Designing a Minibinder Against a Bacterial DNA-Deoxyinosine Glycosylase

An isoleucine flanked by two prolines marked the site on this bacterial DNA-deoxyinosine glycosylase, a DNA repair enzyme. Its loop offered a nonpolar patch with lysine and arginine side chains nearby. All complexes described here were modeled, so every binding outcome was a prediction rather than a measurement.

Target sequence: MTMRVHSFPPIVNVGATILILGSMPGEASIAMNQYYGNPRNHMWRVLYGLFGREPDEAYEDRLAFAASHGIAMWDVIASCEREGSLDANIRAEVPNDLPGIVTEHPSLRCLVFNGTKSHDTFKKYFRDEPAFEGKTMMKLPSTSPIPTKQMRNTADRIEAWRVILPFLK

Starting binder, 87 residues: QLPDIDDFLEDEDSEEAIILFKKALAEVNPEVSELVKDFFDKEPFSSLEALFESPVFDEFEEILKEEGMTLDEFFDELFDALEELLQ

Backbone model:
């Protein structure tokens, strides 16, 4: 059965300096109503690991941690029709207003794409968009729990994501 | 030219990626292969991300531990098998 799924509202505070973008939240994150909520996703361990810390247990404390470092989060796609979690069954994508968030938050200087899919999806909808002029864009290895040849564990991802440090508050 | 395995696995929710993953598993570890087959038989439109987020992954580690194989050794063999299938 095909269902229309919706991504989360953005998490962004005044003075945010980087925006981390996925393509769409996974089923577990949607069920938990939390960005990267499944504990097997590496995102929170990666972000805290950049500072030699373990993630706070409460989601609200993790959001405060992100905000204190100027980290905003969203996804490229606002809604789509999906059957289960398979990307092959994604239809009728509606992108989020990424030009709007960047215009509203001019302190954002870097867009970080969490994996190849979010980066390619962004290029599909926003390649020629002038709102992103002057912003640094980087694609980083996905924080998905699926190991790859280069990214076997959290430590590998921490090393790859270290490049965001100059852009944090 | 062969596809990059890391890029292929980052498209982890594609039907093609799941099919090749299951084929590679059957070559590497029949017991783990049966667990994964059972998972997708019950949830035919699920994803690799959902598999790795599920309790089935804890069973992976238990099987590998009993066989004296580390996760790194398992994934080395799995990626070798995937590379052969992508040729």
């Amino acid at each position: 059965m095909t269902m229309r799924v919706h991504s989360f509202p953005p998490i962004v505070n005044v003075g945010a300096t980087i925006l981390i973008l996925g393509s769409m939240p996974g089923e577990a994150s949607i069920a938990m109503n939390q960005y990267y909520g499944n504990p097997r996703n590496h995102m929170w361990r990666v972000l805290y690991g950049l500072f030699g810390r373990e993630p706070d247990e409460a989601y609200e404390d993790r959001l405060a941690f992100a905000a204190s470092h100027g980290i905003a989060m969203w996804d490229v796609i606002a809604s789509c029709e999906r059957e289960g979690s398979l990307d092959a069954n994604i239809r009728a994508e509606v992108p989020n207003d990424l030009p709007g968030i960047v215009t509203e938050h001019p302190s954002l200087r870097c867009l970080v794409f969490n994996g190849t899919k979010s980066h390619d999806t962004f290029k599909k909808y926003f390649r020629d968009e002038p709102a992103f002029e002057g912003k640094t864009m980087m694609k980083l290895p996905s924080t998905s729990p699926i190991p790859t040849k280069q990214m076997r564990n959290t430590a590998d991802r921490i090393e790859a994501w270290r490049v965001i440090l100059p852009f944090l508050k | 030219q062969l596809p990059d395995i890391d890029d292929f696995l980052e498209d982890e929710d594609s039907e093609e990626a799941i099919i090749l993953f299951k084929k590679a598993l059957a070559e590497v570890n029949p017991e783990v292969s049966e667990l994964v087959k059972d998972f997708f038989d019950k949830e035919p439109f699920s994803s690799l991300e959902a598999l790795f987020e599920s309790p089935v992954f804890d069973e992976f580690e238990e099987i590998l531990k009993e066989e004296g194989m580390t996760l790194d050794e398992f994934f080395d063999e799995l990626f070798d098998a995937l590379e052969e299938l992508l040729q």

Each step applied mutations to the working design, the best binder found up to that point. Mutated positions always belong to the binder.

Step 1. D11G/E53R changed a loop aspartate with no steady target contact and a helix 4 glutamate that rested against target N38 and P145. The pair likely disfavored complex formation strongly, and no reliable pose emerged. Arginine may have been repelled by nearby target R40, or glycine may have loosened the loop.

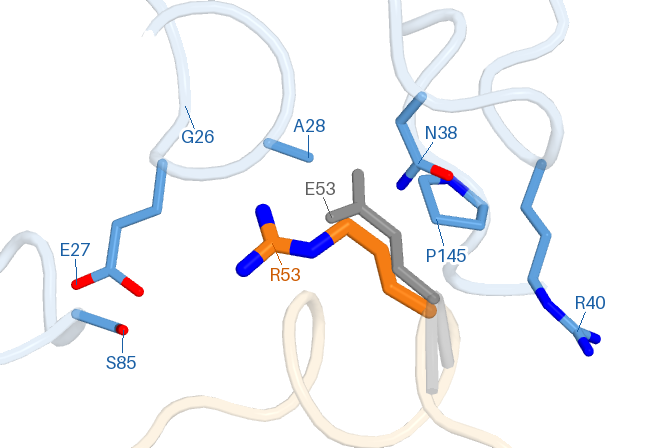
E53R near target N38, R40 and P145, with the old side chain gray, the new one orange and target residues blue. In every panel, a dashed line is a polar contact in that particular model; a bond that most other predictions lack is treated as absent in the text.

Step 2. L48E/D58T replaced a helix 4 leucine touching target I146 and a helix 5 aspartate salt-bridged to target R40. My read was a probable large loss in affinity. The binder had no trustworthy placement. Putting a charge against a nonpolar residue and removing an ion pair could each have been costly.

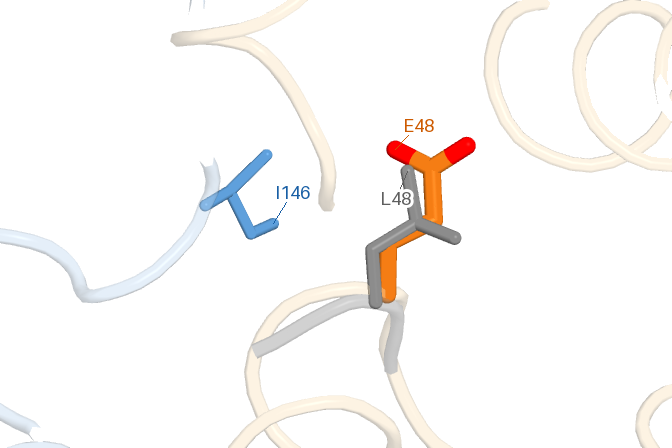
L48E beside target I146.

Step 3. I18Y/F45W/D76F altered an isoleucine grazing target L86, a loop phenylalanine against target E83 and L86, and a helix 6 aspartate paired with target R152. Predicted binding got far worse, with no dependable pose. Larger rings may have crowded the interface, and phenylalanine could not preserve the salt bridge.

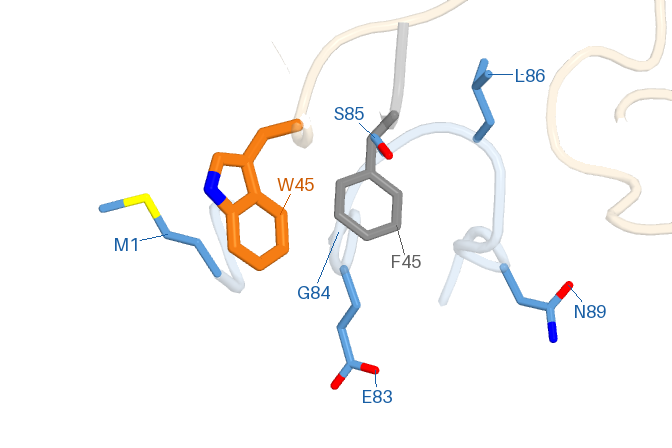
F45W beside the target loop containing E83, S85 and L86.

Step 4. D6E/E49W/F52Y involved two neighboring patches. In helix 1, D6 lay against target T148 to Q150 and hydrogen-bonded to the K149 and Q150 backbone. In helix 4, E49 touched target P145, and F52 covered target P145 to P147. With these mutations introduced, predicted affinity fell sharply, and the pose became uncertain. All three side chains grew, perhaps beyond the space available.

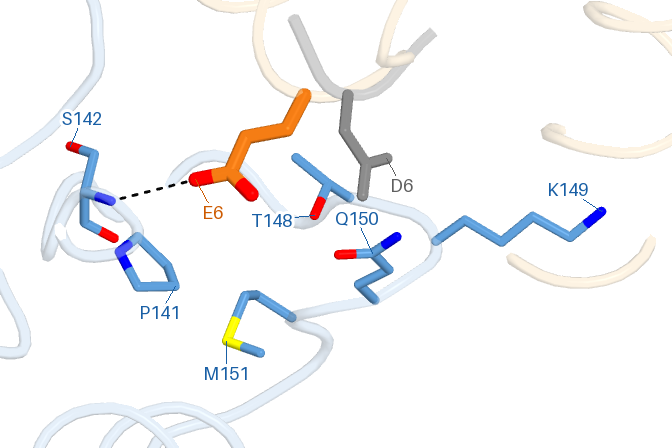
D6E beside target T148, K149 and Q150.

Step 5. I5V/E12K/S54N changed residues that touched target K149, touched target I146 and brushed target R40, respectively. When the set was modeled, the complex was essentially unaffected in stability, so the working design stayed. V5 still met target K149 and N54 still brushed R40, while K12 had no steady partner and binder D6 stopped packing against target Q150. Those lost contacts appeared to matter little.

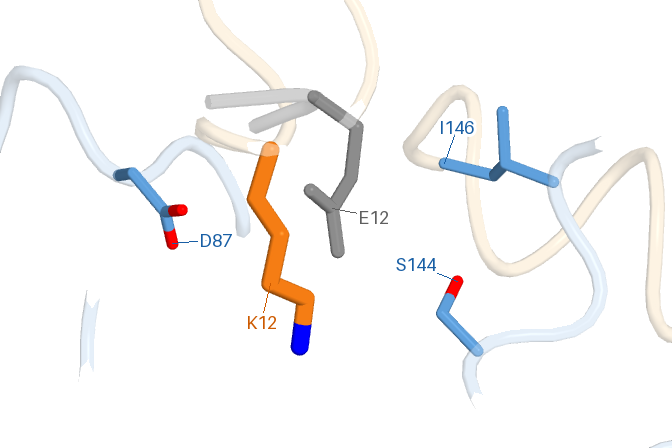
E12K near target D87, S144 and I146.

Step 6. I5V/E12N/N29H/F45Y revisited the contacts with target K149 and I146, and changed the noncontacting loop residue N29 and the ring against target E83 and L86. Carrying these, the binder was predicted to be stronger, and it became the working design. V5 and N12 kept their partners, H29 made no steady contact, Y45 settled against target S85, and binder L9 gained contact with target I146. Fuller coverage of that isoleucine may have helped, but no single mutation could be credited.

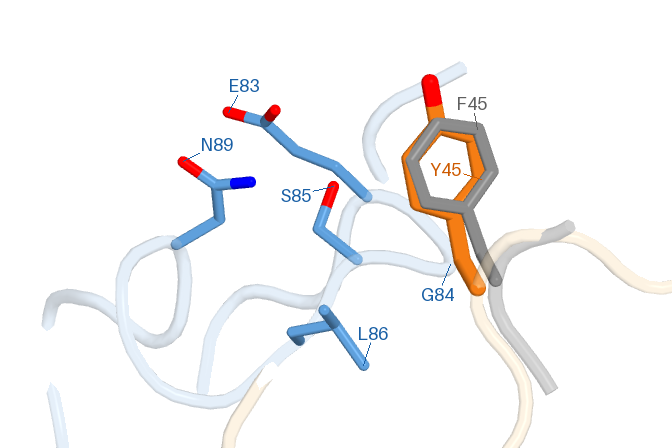
F45Y beside target E83, S85 and L86.

Step 7. V5F/E49Y/E53F placed rings where V5 met target K149, E49 skimmed target N41 and S144 to I146, and E53 touched target P145 and made a backbone hydrogen bond to target N38. The combination likely disfavored complex formation severely, leaving no credible pose. As in step 4, extra bulk along helices 1 and 4 may not have fitted.

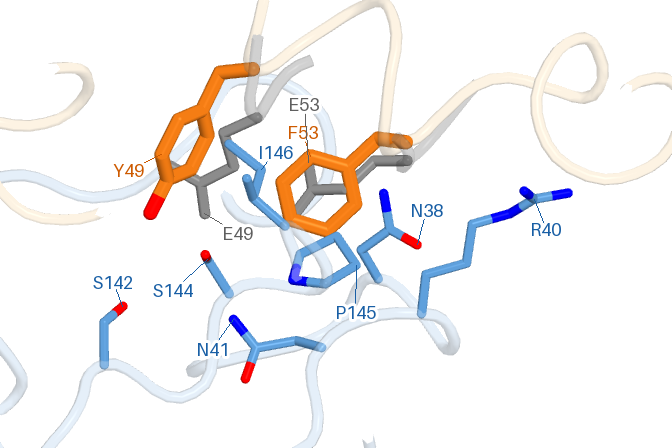
E53F and E49Y near target N38, R40, N41 and P145.

Step 8. L20I/E59K/L78V changed residues in helices 2, 5 and 6, none in steady contact with the target. My read here was a probable gain in affinity, and all three were carried forward. The new side chains made no steady target contact either, so the interface did not explain the result. Altered packing within the binder was one possibility.

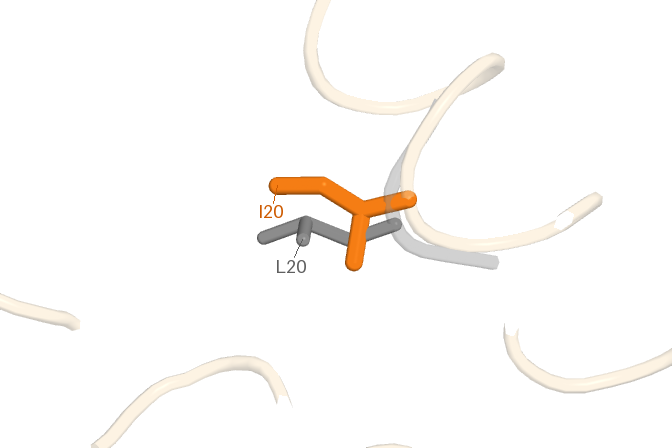
L20I, with no target residue close enough to be drawn.

Step 9. E10K/S47A/F57Y/D58G touched several patches. E10 hydrogen-bonded to target T116 and the S142 backbone, S47 brushed target S85 and L86, F57 leaned on target R40, and D58 formed a salt bridge with it. Binding was predicted to get much worse. A47 packed against target S85 and binder L48 gained target I146, but K10 lost its partners and binder L9 left I146. Y57 and G58 only grazed target R40, which also lost its salt bridge to binder E61. Stripping acidic partners from a basic site plausibly explained the drop.

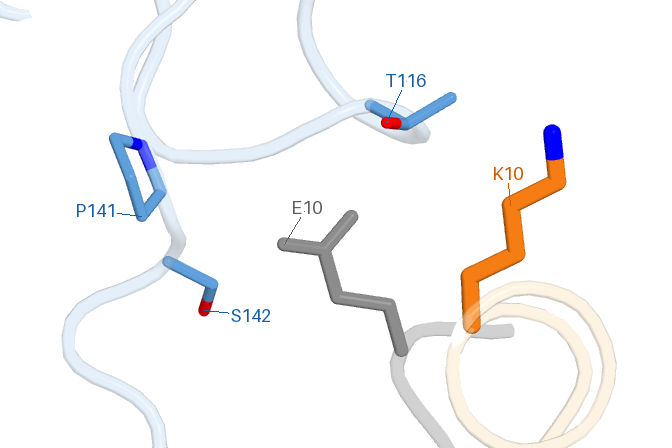
E10K near target T116, P141 and S142.

Step 10. L2Y/E31K/S46A changed two noncontacting residues and a loop serine that skimmed target E27, S85 and L86. With these introduced, computed affinity held about steady, and the set was not kept. Y2 and K31 made no steady contact, and A46 still skimmed target S85 and L86. A backbone hydrogen bond between binder D13 and target D87 disappeared without evident net cost.

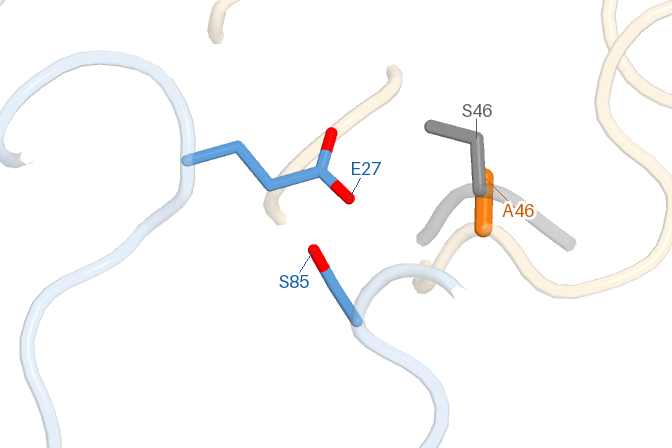
S46A near target E27 and S85.

Step 11. S46A/L71E paired the same serine mutation with one at a helix 6 leucine that had no steady target partner. When this was modeled, complex stability was again about unchanged, and the working design stood. A46 brushed target S85 and L86, and E71 found no partner. The serine hydroxyl seemed dispensable.

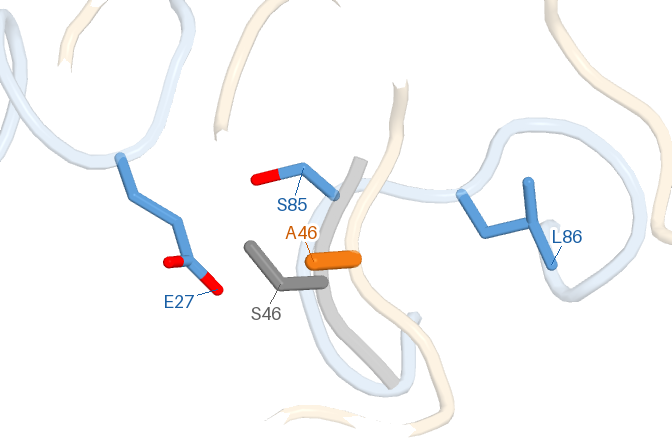
S46A near target E27, S85 and L86.

Step 12. S46A/S47L replaced adjacent serines, both lightly touching target S85 and L86. Carrying the pair, the binder was predicted to be far weaker and had no convincing pose. Since S46A had been tolerated twice, S47L was the likelier cause. Alanine at 47 had already packed against target S85 in step 9, suggesting little room for leucine.

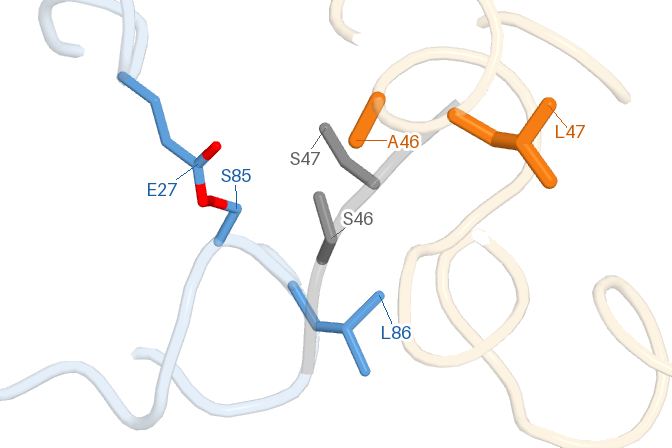
S46A and S47L near target E27, S85 and L86, with the variant laid onto the earlier design's pose.

Step 13. D6L/Y45K removed the aspartate bonded to the target K149 and Q150 backbone, and the tyrosine that by then touched target E83 and made backbone hydrogen bonds with target S85 and L86. This likely disfavored complex formation heavily. L6 only packed against target K149, while binder V5 lost K149 and L9 lost target T148. K45 kept target E83 and S85 but lost the L86 bond, although binder S47 gained contacts with that loop. Leucine cannot accept side-chain hydrogen bonds, which may have loosened helix 1.

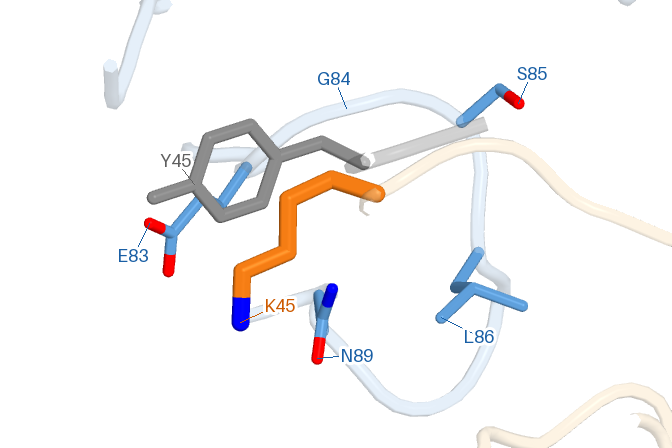
Y45K beside target E83, S85 and L86.

Step 14. H29S/Y45F/E53D changed the noncontacting histidine, the tyrosine on the target S85 loop, and the glutamate against target N38 and P145. I read this as a probable loss in affinity. S29 stayed out of contact, and F45 kept the backbone bonds. D53 bonded to target N38 and R40 but lost P145. Binder F57 and E61 lost target R40, and D72 lost its salt bridge to target R152. The shorter acid may have shifted the binder, though it was not tested alone.

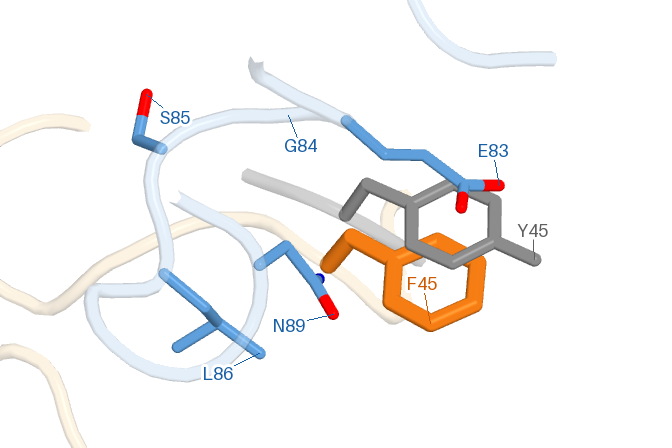
Y45F beside target E83, S85 and L86.

Step 15. F52G/E53H/D72W replaced the ring covering target P145 to P147, its neighbor against target N38 and P145, and a helix 6 aspartate paired with target R152. Predicted binding got worse. G52 made only a backbone hydrogen bond to target R40, H53 kept the old contacts and added a bond to target N41, and W72 packed against target R152 and N153. These additions apparently did not repay the lost nonpolar cover and salt bridge.

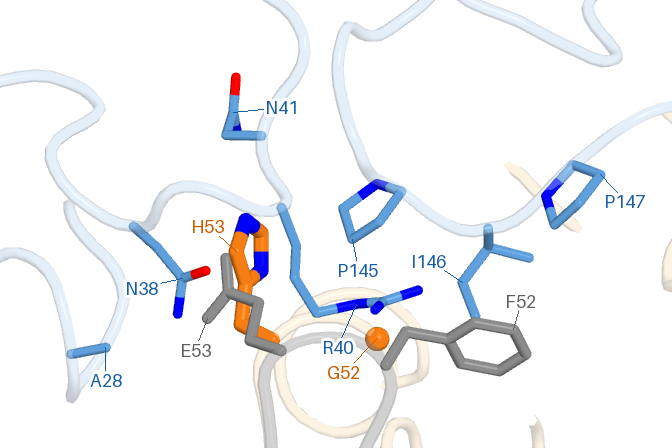
E53H and F52G near target N38, R40, N41 and P145 to P147.

Step 16. L2Y/F8L changed a residue near the N-terminus and one in helix 1, neither in steady contact with the target. With the pair introduced, predicted affinity rose, and both were kept. Neither new residue gained a steady contact, but binder D72 added a backbone hydrogen bond to target R152, while E10 lost its bond to target S142. L2Y had been part of a neutral set in step 10, hinting at an indirect effect of F8L that the contacts did not explain.

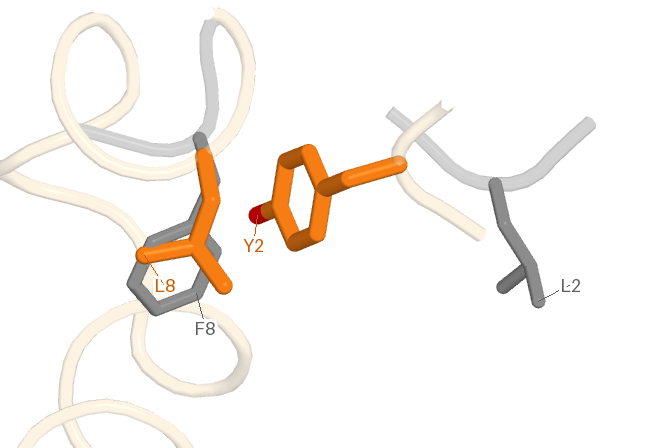
L2Y and F8L, with no target residue close enough to be drawn.

The step 16 design was the overall best, with a confidently modeled interface and far better predicted binding than the start. It carried L2Y/I5V/F8L/E12N/L20I/N29H/F45Y/E59K/L78V.

Final binder: QYPDVDDLLEDNDSEEAIIIFKKALAEVHPEVSELVKDFFDKEPYSSLEALFESPVFDKFEEILKEEGMTLDEFFDEVFDALEELLQ

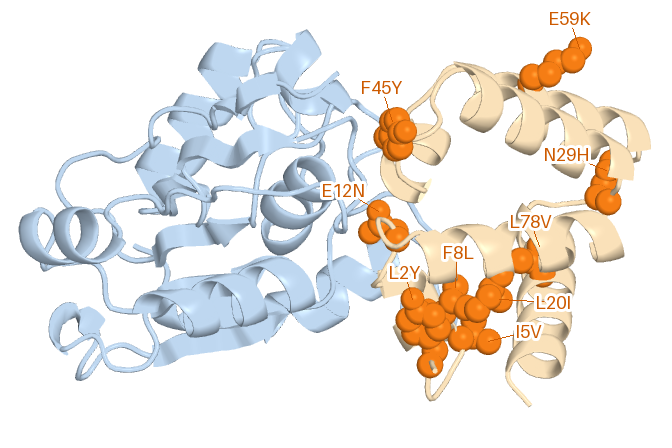
The whole final complex, with the target pale blue, the binder pale orange and side chains that differ from the start as orange spheres.

The predictions favored nonpolar cover for target P145 to T148, supplied by binder L9, F52, F75 and F79, with acids for the surrounding basic residues. Binder D58 and E61 paired with target R40, D72 and D76 with target R152, D13 with target K117, and the binder's E83 with target K149. They also favored a short hydrogen-bond acceptor at binder position 6 for the target K149 and Q150 backbone, glutamate at 10 for target T116, glutamate at 53 beside target N38, and tyrosine or phenylalanine at 45 along the target S85 loop.

Mutations came in groups, so most individual assignments remained inferences. The patterns to avoid were removing those acids or the F52 ring, charging position 48, and adding bulk at 5, 47, 49 or 53. Predicted gains came from keeping the main contacts while making modest changes at the rim and away from the interface.